A minibinder against 2-amino-4-hydroxy-6-hydroxymethyldihydropteridine diphosphokinase

Target, the diphosphokinase from Eubacteriales: MKTTAYLSLGSNLGNKQLNLETACRRLEAEDIRITAASSVYITEPWGNTPQDDFLNQVLEVETTLQAEQLLTVIQNIEKRMGRVRSEHWGPRLIDIDIILFGEQVISSRNLTVPHPYLEQRAFVLIPLLEIAPEIHLPGAGNLQETLDNLAKNAKIGCIKKVTYDKMNQR

Starting binder, 74 residues: SKEEEREREKNAWNIWKLVVEVKRGRKELSEEDLEKLLKLAEEGYKKVKRKRYKNLFKVSIKNLKELIEEVKSQ

A model of the two together, with the target as the first chain:
Amino acid sequence: MKTTAYLSLGSNLGNKQLNLETACRRLEAEDIRITAASSVYITEPWGNTPQDDFLNQVLEVETTLQAEQLLTVIQNIEKRMGRVRSEHWGPRLIDIDIILFGEQVISSRNLTVPHPYLEQRAFVLIPLLEIAPEIHLPGAGNLQETLDNLAKNAKIGCIKKVTYDKMNQR
Amino acid sequence: SKEEEREREKNAWNIWKLVVEVKRGRKELSEEDLEKLLKLAEEGYKKVKRKRYKNLFKVSIKNLKELIEEVKSQ
């Protein structure tokens, strides 16, 4: 049985665009079919942190995997793509999160879906709603109100679409 | 009404978030508060129409019952 899921991808180190592309290729090698990909968005880091900008993207995928199996595949991809340094606190080249998994609600030790802070993360909401504008999220029936609230609280930061299309959204 | 349905959907989501926080150990609620949330979730489950929100109530109800049992056994 096929399930539609939504994945959030992020990269802030190395060749960020290549990292997103590599993650997509590795996902498709694992019985995870990408049926839509958002534009890539640049997200500025917190204040004066030493981190570079993030590139963020959301994927719609189809899979016959169960949610926990999908998580295992994701974790293996993240591990194989590696880290810049350090096994304890070094940043990863790629972060992949399960945003939604069909209509399922999952509350286990290792997996919480839907993510409880989904509505507070513009770098997830903006690309998600680009490719799935009719999706039912908590409060999504008023998406503009959600975005306005984030903007009033200075939570959005600078999130911009990558205009020269480095990711090639096919 | 549509406004009442939106309120039920907000309750489903807010109860889900709160129950996750309690299970993660980030919040503590009394047995009395847990039982009030359980009653609200059960009432919402009966009336809410969209499947995602029914599922949020359903899982929250299960988790609240487990949390209440844990509190009673202490």

The site is mostly strand and loop, spanning target Glu103 to Glu119 and a second stretch from His136 to Gly139. Val105, Pro114, Pro116 and Pro138 offer nonpolar surface among polar neighbours. The binder meets it with Trp13, Trp16, Lys17 and Val20 on helix 1, Arg50 in a loop, and Arg52, Tyr53, Asn55, Leu56, Val59 and Asn63 on helix 3. All structures and binding changes here are computed, not measured. Each trial makes a substitution in the working design, the best one so far.

Trial 1. K17A is a predicted regression from the starting design. Binder Lys17 lies against target Pro116 and forms a salt bridge with Glu119. Alanine has neither the reach nor the charge, which probably explains the loss, although the variant cannot be placed reliably on the target.

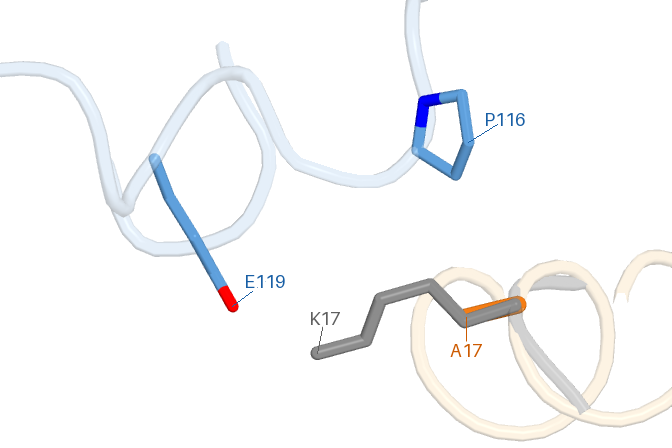
K17A overlaid on the earlier pose, with the old side chain gray, the new one orange, and target Pro116 and Glu119 blue. Throughout, dashed lines are the polar contacts of just the one model drawn; some don't hold up in repeat predictions, and the text doesn't count them.

Trial 2. After L56V, modelled binding deteriorates. Binder Leu56 rests on target Val105, and valine, a carbon shorter and less comfortable in a helix, may fall short of it. The variant's position is too uncertain to confirm that.

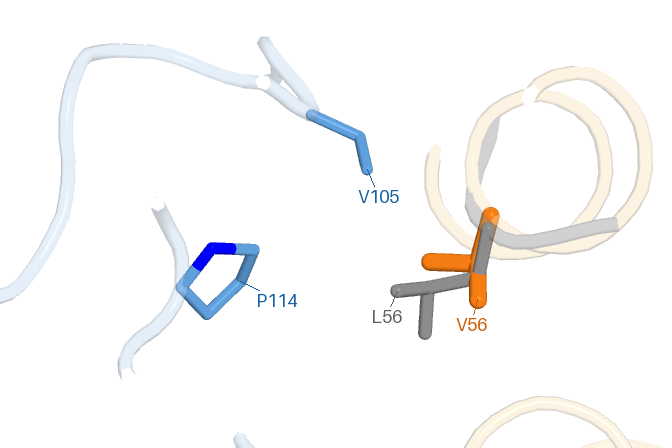
L56V overlaid on the earlier pose, near target Val105 and Pro114.

Trial 3. The binder with E21F is expected to underperform the working design. Its Glu21, on helix 1, only grazes target Tyr117. An aromatic ring could in principle stack there, but no dependable complex emerges, and so faint an original contact does not explain the loss.

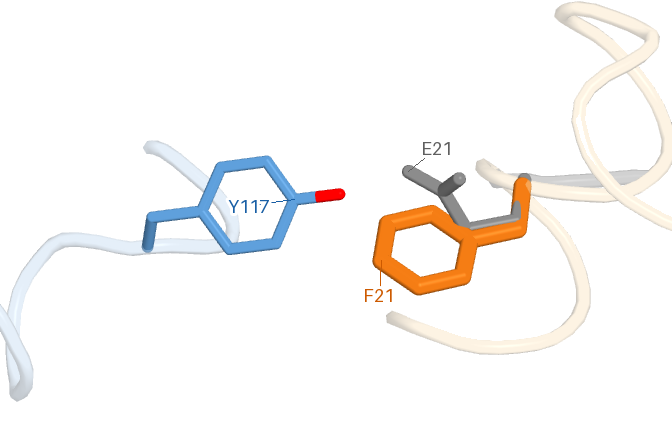
E21F overlaid on the earlier pose, beside target Tyr117.

Trial 4. W13Y takes computed binding down. Binder Trp13 spreads over target Pro114, Pro116, Glu119 and Pro138, and hydrogen-bonds to Glu119. The tyrosine variant has no well-defined placement. Its single ring presumably cannot cover the prolines while offering a donor in the same spot.

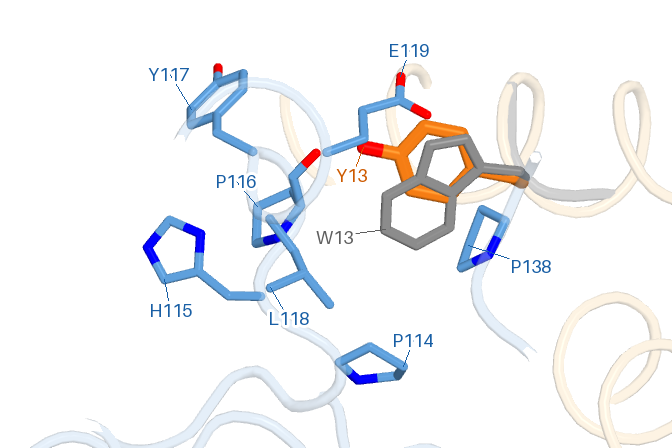
W13Y overlaid on the earlier pose, among target Pro114, Pro116, Glu119 and Pro138.

Trial 5. The binder is changed by L56I, and predicted binding is impaired. Again the model cannot say what becomes of the contact with target Val105. Isoleucine matches leucine in size but, like valine, branches at the beta carbon, so shape or helix preference better accounts for both results at position 56.

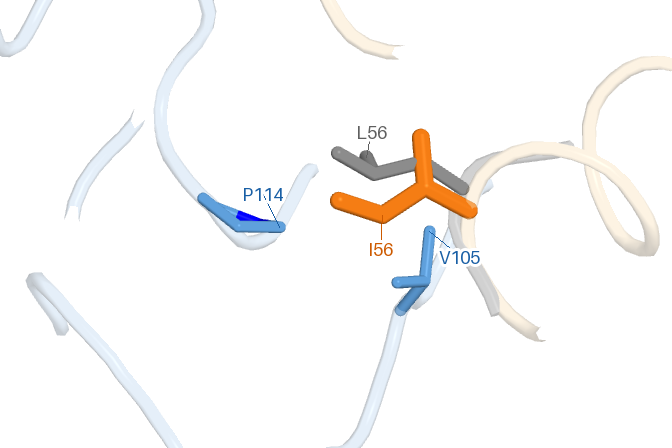
L56I overlaid on the earlier pose, near target Val105 and Pro114.

Trial 6. V59M is a step back from the working design in the model. Binder Val59 also sits against target Val105. A long, flexible methionine may fit this close contact poorly, though there is no trustworthy arrangement of the variant to inspect.

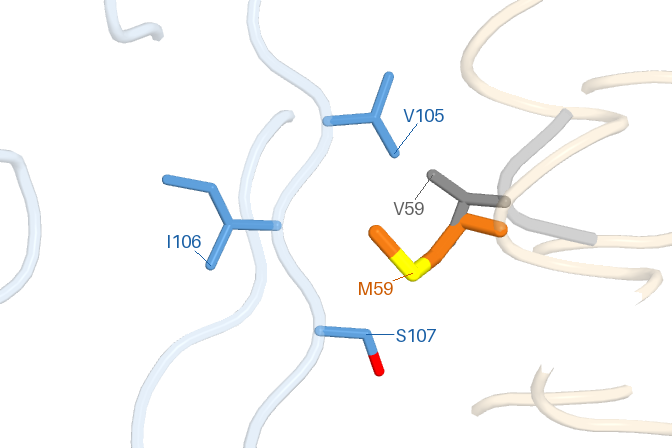
V59M with target Val105, Ile106 and Ser107.

Trial 7. Predicted binding worsens after W13L, and the binder's placement becomes uncertain. Leucine remains hydrophobic but lacks the flat face that covers the target prolines and the NH that bonds to Glu119. Together with the tyrosine result, this suggests that position 13 needs the whole indole.

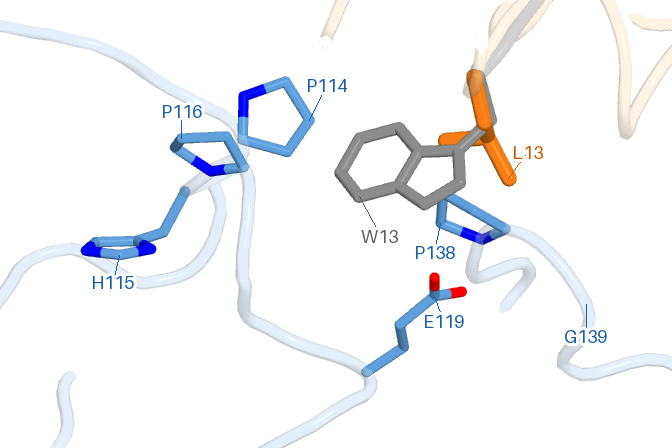
W13L overlaid on the earlier pose, among target Pro114, Pro116, Glu119 and Pro138.

Trial 8. The binder with E21P is predicted to outbind the working design by a wide margin. Pro21 merely brushes target Tyr117, as the glutamate does. Elsewhere, binder Trp16 gains contact with target Pro116, while binder Trp13 loses its packing against Glu119. Proline restricts the backbone and often bends a helix, so it may adjust how helix 1 meets the site, but the contacts alone do not explain so large a gain. Removing the charge seems insufficient, since phenylalanine does that too. E21P is carried forward.

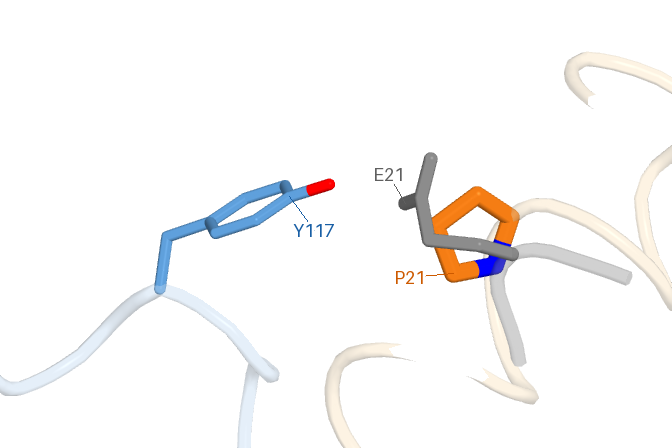
E21P beside target Tyr117.

Trial 9. W16Y sends computed binding sharply down from the new working design. Binder Trp16 touches target Val105, Ser107, Thr112, Pro114 and Pro116, and hydrogen-bonds to the Pro114 backbone. Tyrosine yields no convincing complex, probably because it cannot reproduce both that footprint and that bond geometry.

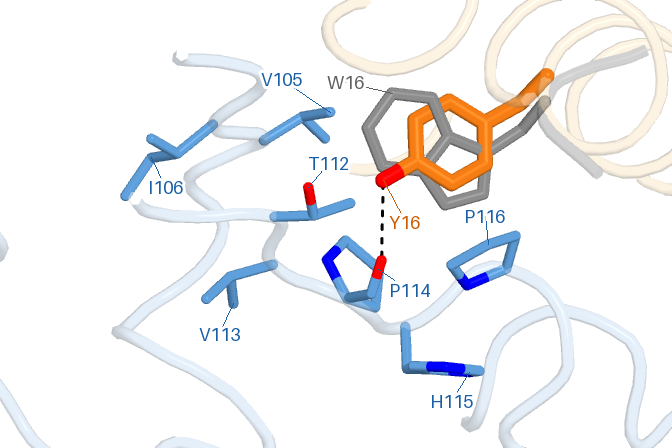
W16Y among target Val105, Thr112, Pro114 and Pro116.

Trial 10. With N63G comes a severe impairment of modelled binding, and the binder's position is unresolved. Glycine removes the amide through which binder Asn63 hydrogen-bonds to target Ser107. It may also loosen helix 3, and this trial cannot separate the two effects.

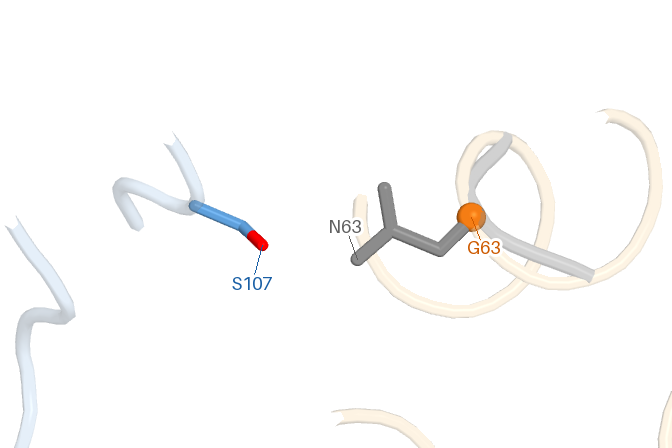
N63G overlaid on the earlier pose, beside target Ser107.

Trial 11. R52L is a predicted improvement on the working design. Binder Arg52 hydrogen-bonds to the backbone of target Gly102, and both leans on Glu103 and bonds to it through its own backbone. Leucine gives up those bonds, stays against Glu103 and reaches Pro138. Binder Trp13 also picks up packing with target Leu118 and Glu119. Nonpolar contact seems worth more here than the polar links it replaces. R52L joins E21P.

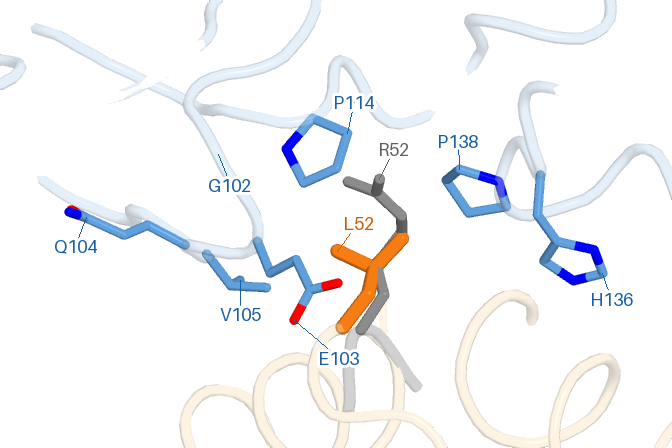
R52L with target Gly102, Glu103 and Pro138.

Trial 12. After L52I, computed binding improves. Isoleucine meets the same target residues as leucine, Glu103 and Pro138, so the contacts do not account for the gain, though its branching may fit them more snugly. The working design now carries Pro21 and Ile52.

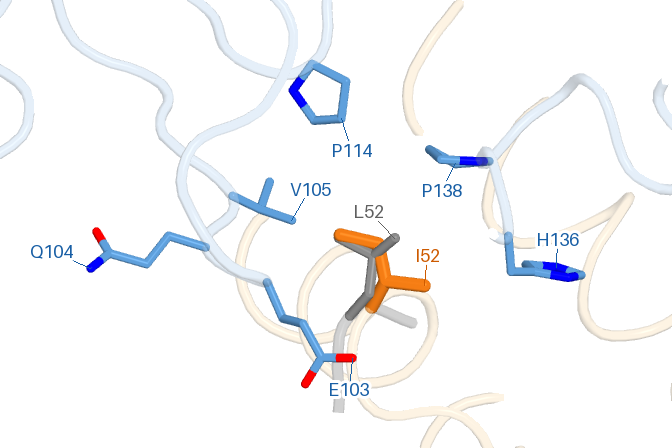
L52I with target Glu103, Val105 and Pro138.

Trial 13. The binder with W16F is expected to fall far short of the working design. Phenylalanine keeps target Val105 and Thr112 but loses Ser107, Pro114 and Pro116, and has no donor for the Pro114 backbone. Binder Lys17 also leaves target Tyr117, while binder Leu56 gains Pro138. An aromatic ring alone is apparently not enough at position 16.

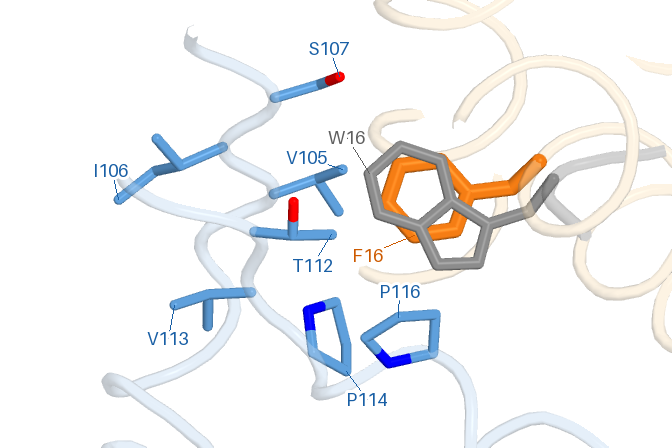
W16F among target Val105, Ser107, Thr112, Pro114 and Pro116.

Trial 14. K17F drives predicted binding steeply down. Binder Lys17 runs along target Pro116 and Tyr117 and pairs with Glu119, whereas phenylalanine contacts Leu118, Glu119 and Pro138 without a salt bridge. The binder shifts: its Trp13 trades packing with target Pro116, Glu119 and Gly139 for Leu137 and a bond to the His136 backbone, and its Trp16 gains Val113. Since alanine also loses ground, the charge pair probably helps hold helix 1 in register.

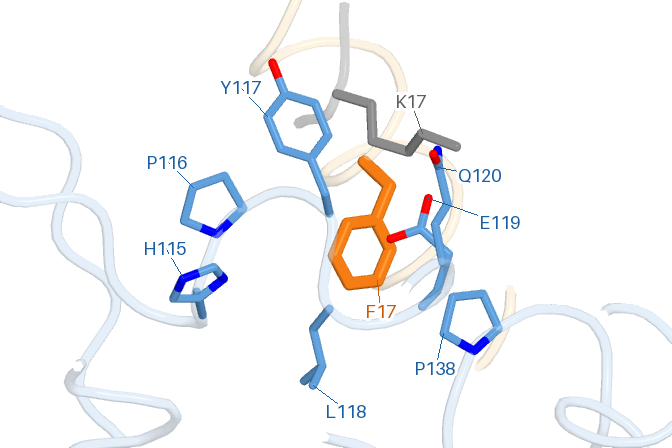
K17F with target Pro116, Tyr117, Leu118, Glu119 and Pro138.

Trial 15. The binder is changed by V59S, and a large loss of modelled binding follows. Valine presses against target Val105, but serine only skims Val105 and Ser107. Binder Trp16 also loses target Ser107, Pro116 and its bond to Pro114. With methionine disfavored too, a compact hydrophobic residue seems best here, perhaps partly because it helps seat Trp16.

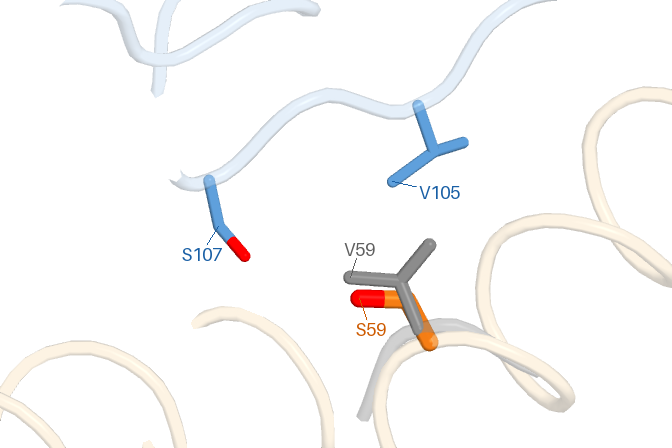
V59S near target Val105 and Ser107.

Trial 16. R24V leaves computed binding about flat. Binder Arg24, on helix 1, hydrogen-bonds to target Thr112 and the Ser108 backbone, while valine makes no consistent contact. Those bonds may add little because water can satisfy the same groups. The working design keeps Arg24.

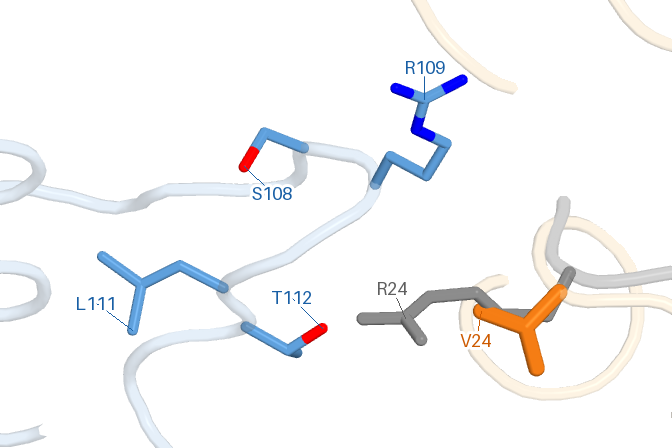
R24V near target Ser108, Arg109, Leu111 and Thr112.

Trial 17. W16L is a large predicted regression from the working design, with no reliable bound arrangement. Leucine cannot bond to the target Pro114 backbone as Trp16 does, and is probably too small to stretch from Val105 to Pro116.

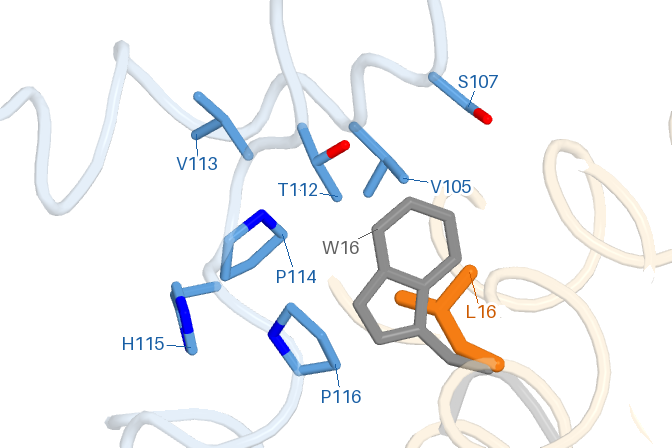
W16L overlaid on the earlier pose, among target Val105, Thr112, Pro114 and Pro116.

The best design comes from trial 12, carries E21P+R52I, and is predicted to bind far better than the start: SKEEEREREKNAWNIWKLVVPVKRGRKELSEEDLEKLLKLAEEGYKKVKRKIYKNLFKVSIKNLKELIEEVKSQ

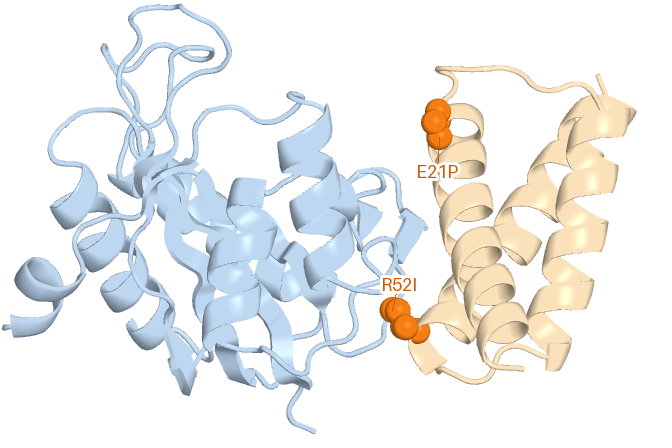
The final complex, with the target pale blue, the binder pale orange, and the side chains changed by E21P+R52I as orange spheres.

The predictions favor a binder that covers this target's prolines with tryptophans at positions 13 and 16, hydrogen-bonded to target Glu119 and the Pro114 backbone respectively, and that pairs Lys17 with Glu119. On helix 3 they favor Leu56 and Val59 against target Val105, Asn63 bonded to Ser107, and an aliphatic residue at 52 against Glu103 and Pro138, isoleucine being the best tried. Proline is strongly favored at binder position 21, apparently for indirect reasons, while position 24 tolerates valine. They argue against shrinking either tryptophan, replacing Lys17 with a nonpolar residue, phenylalanine at 21, beta branching at 56, a longer or polar side chain at 59, and glycine at 63.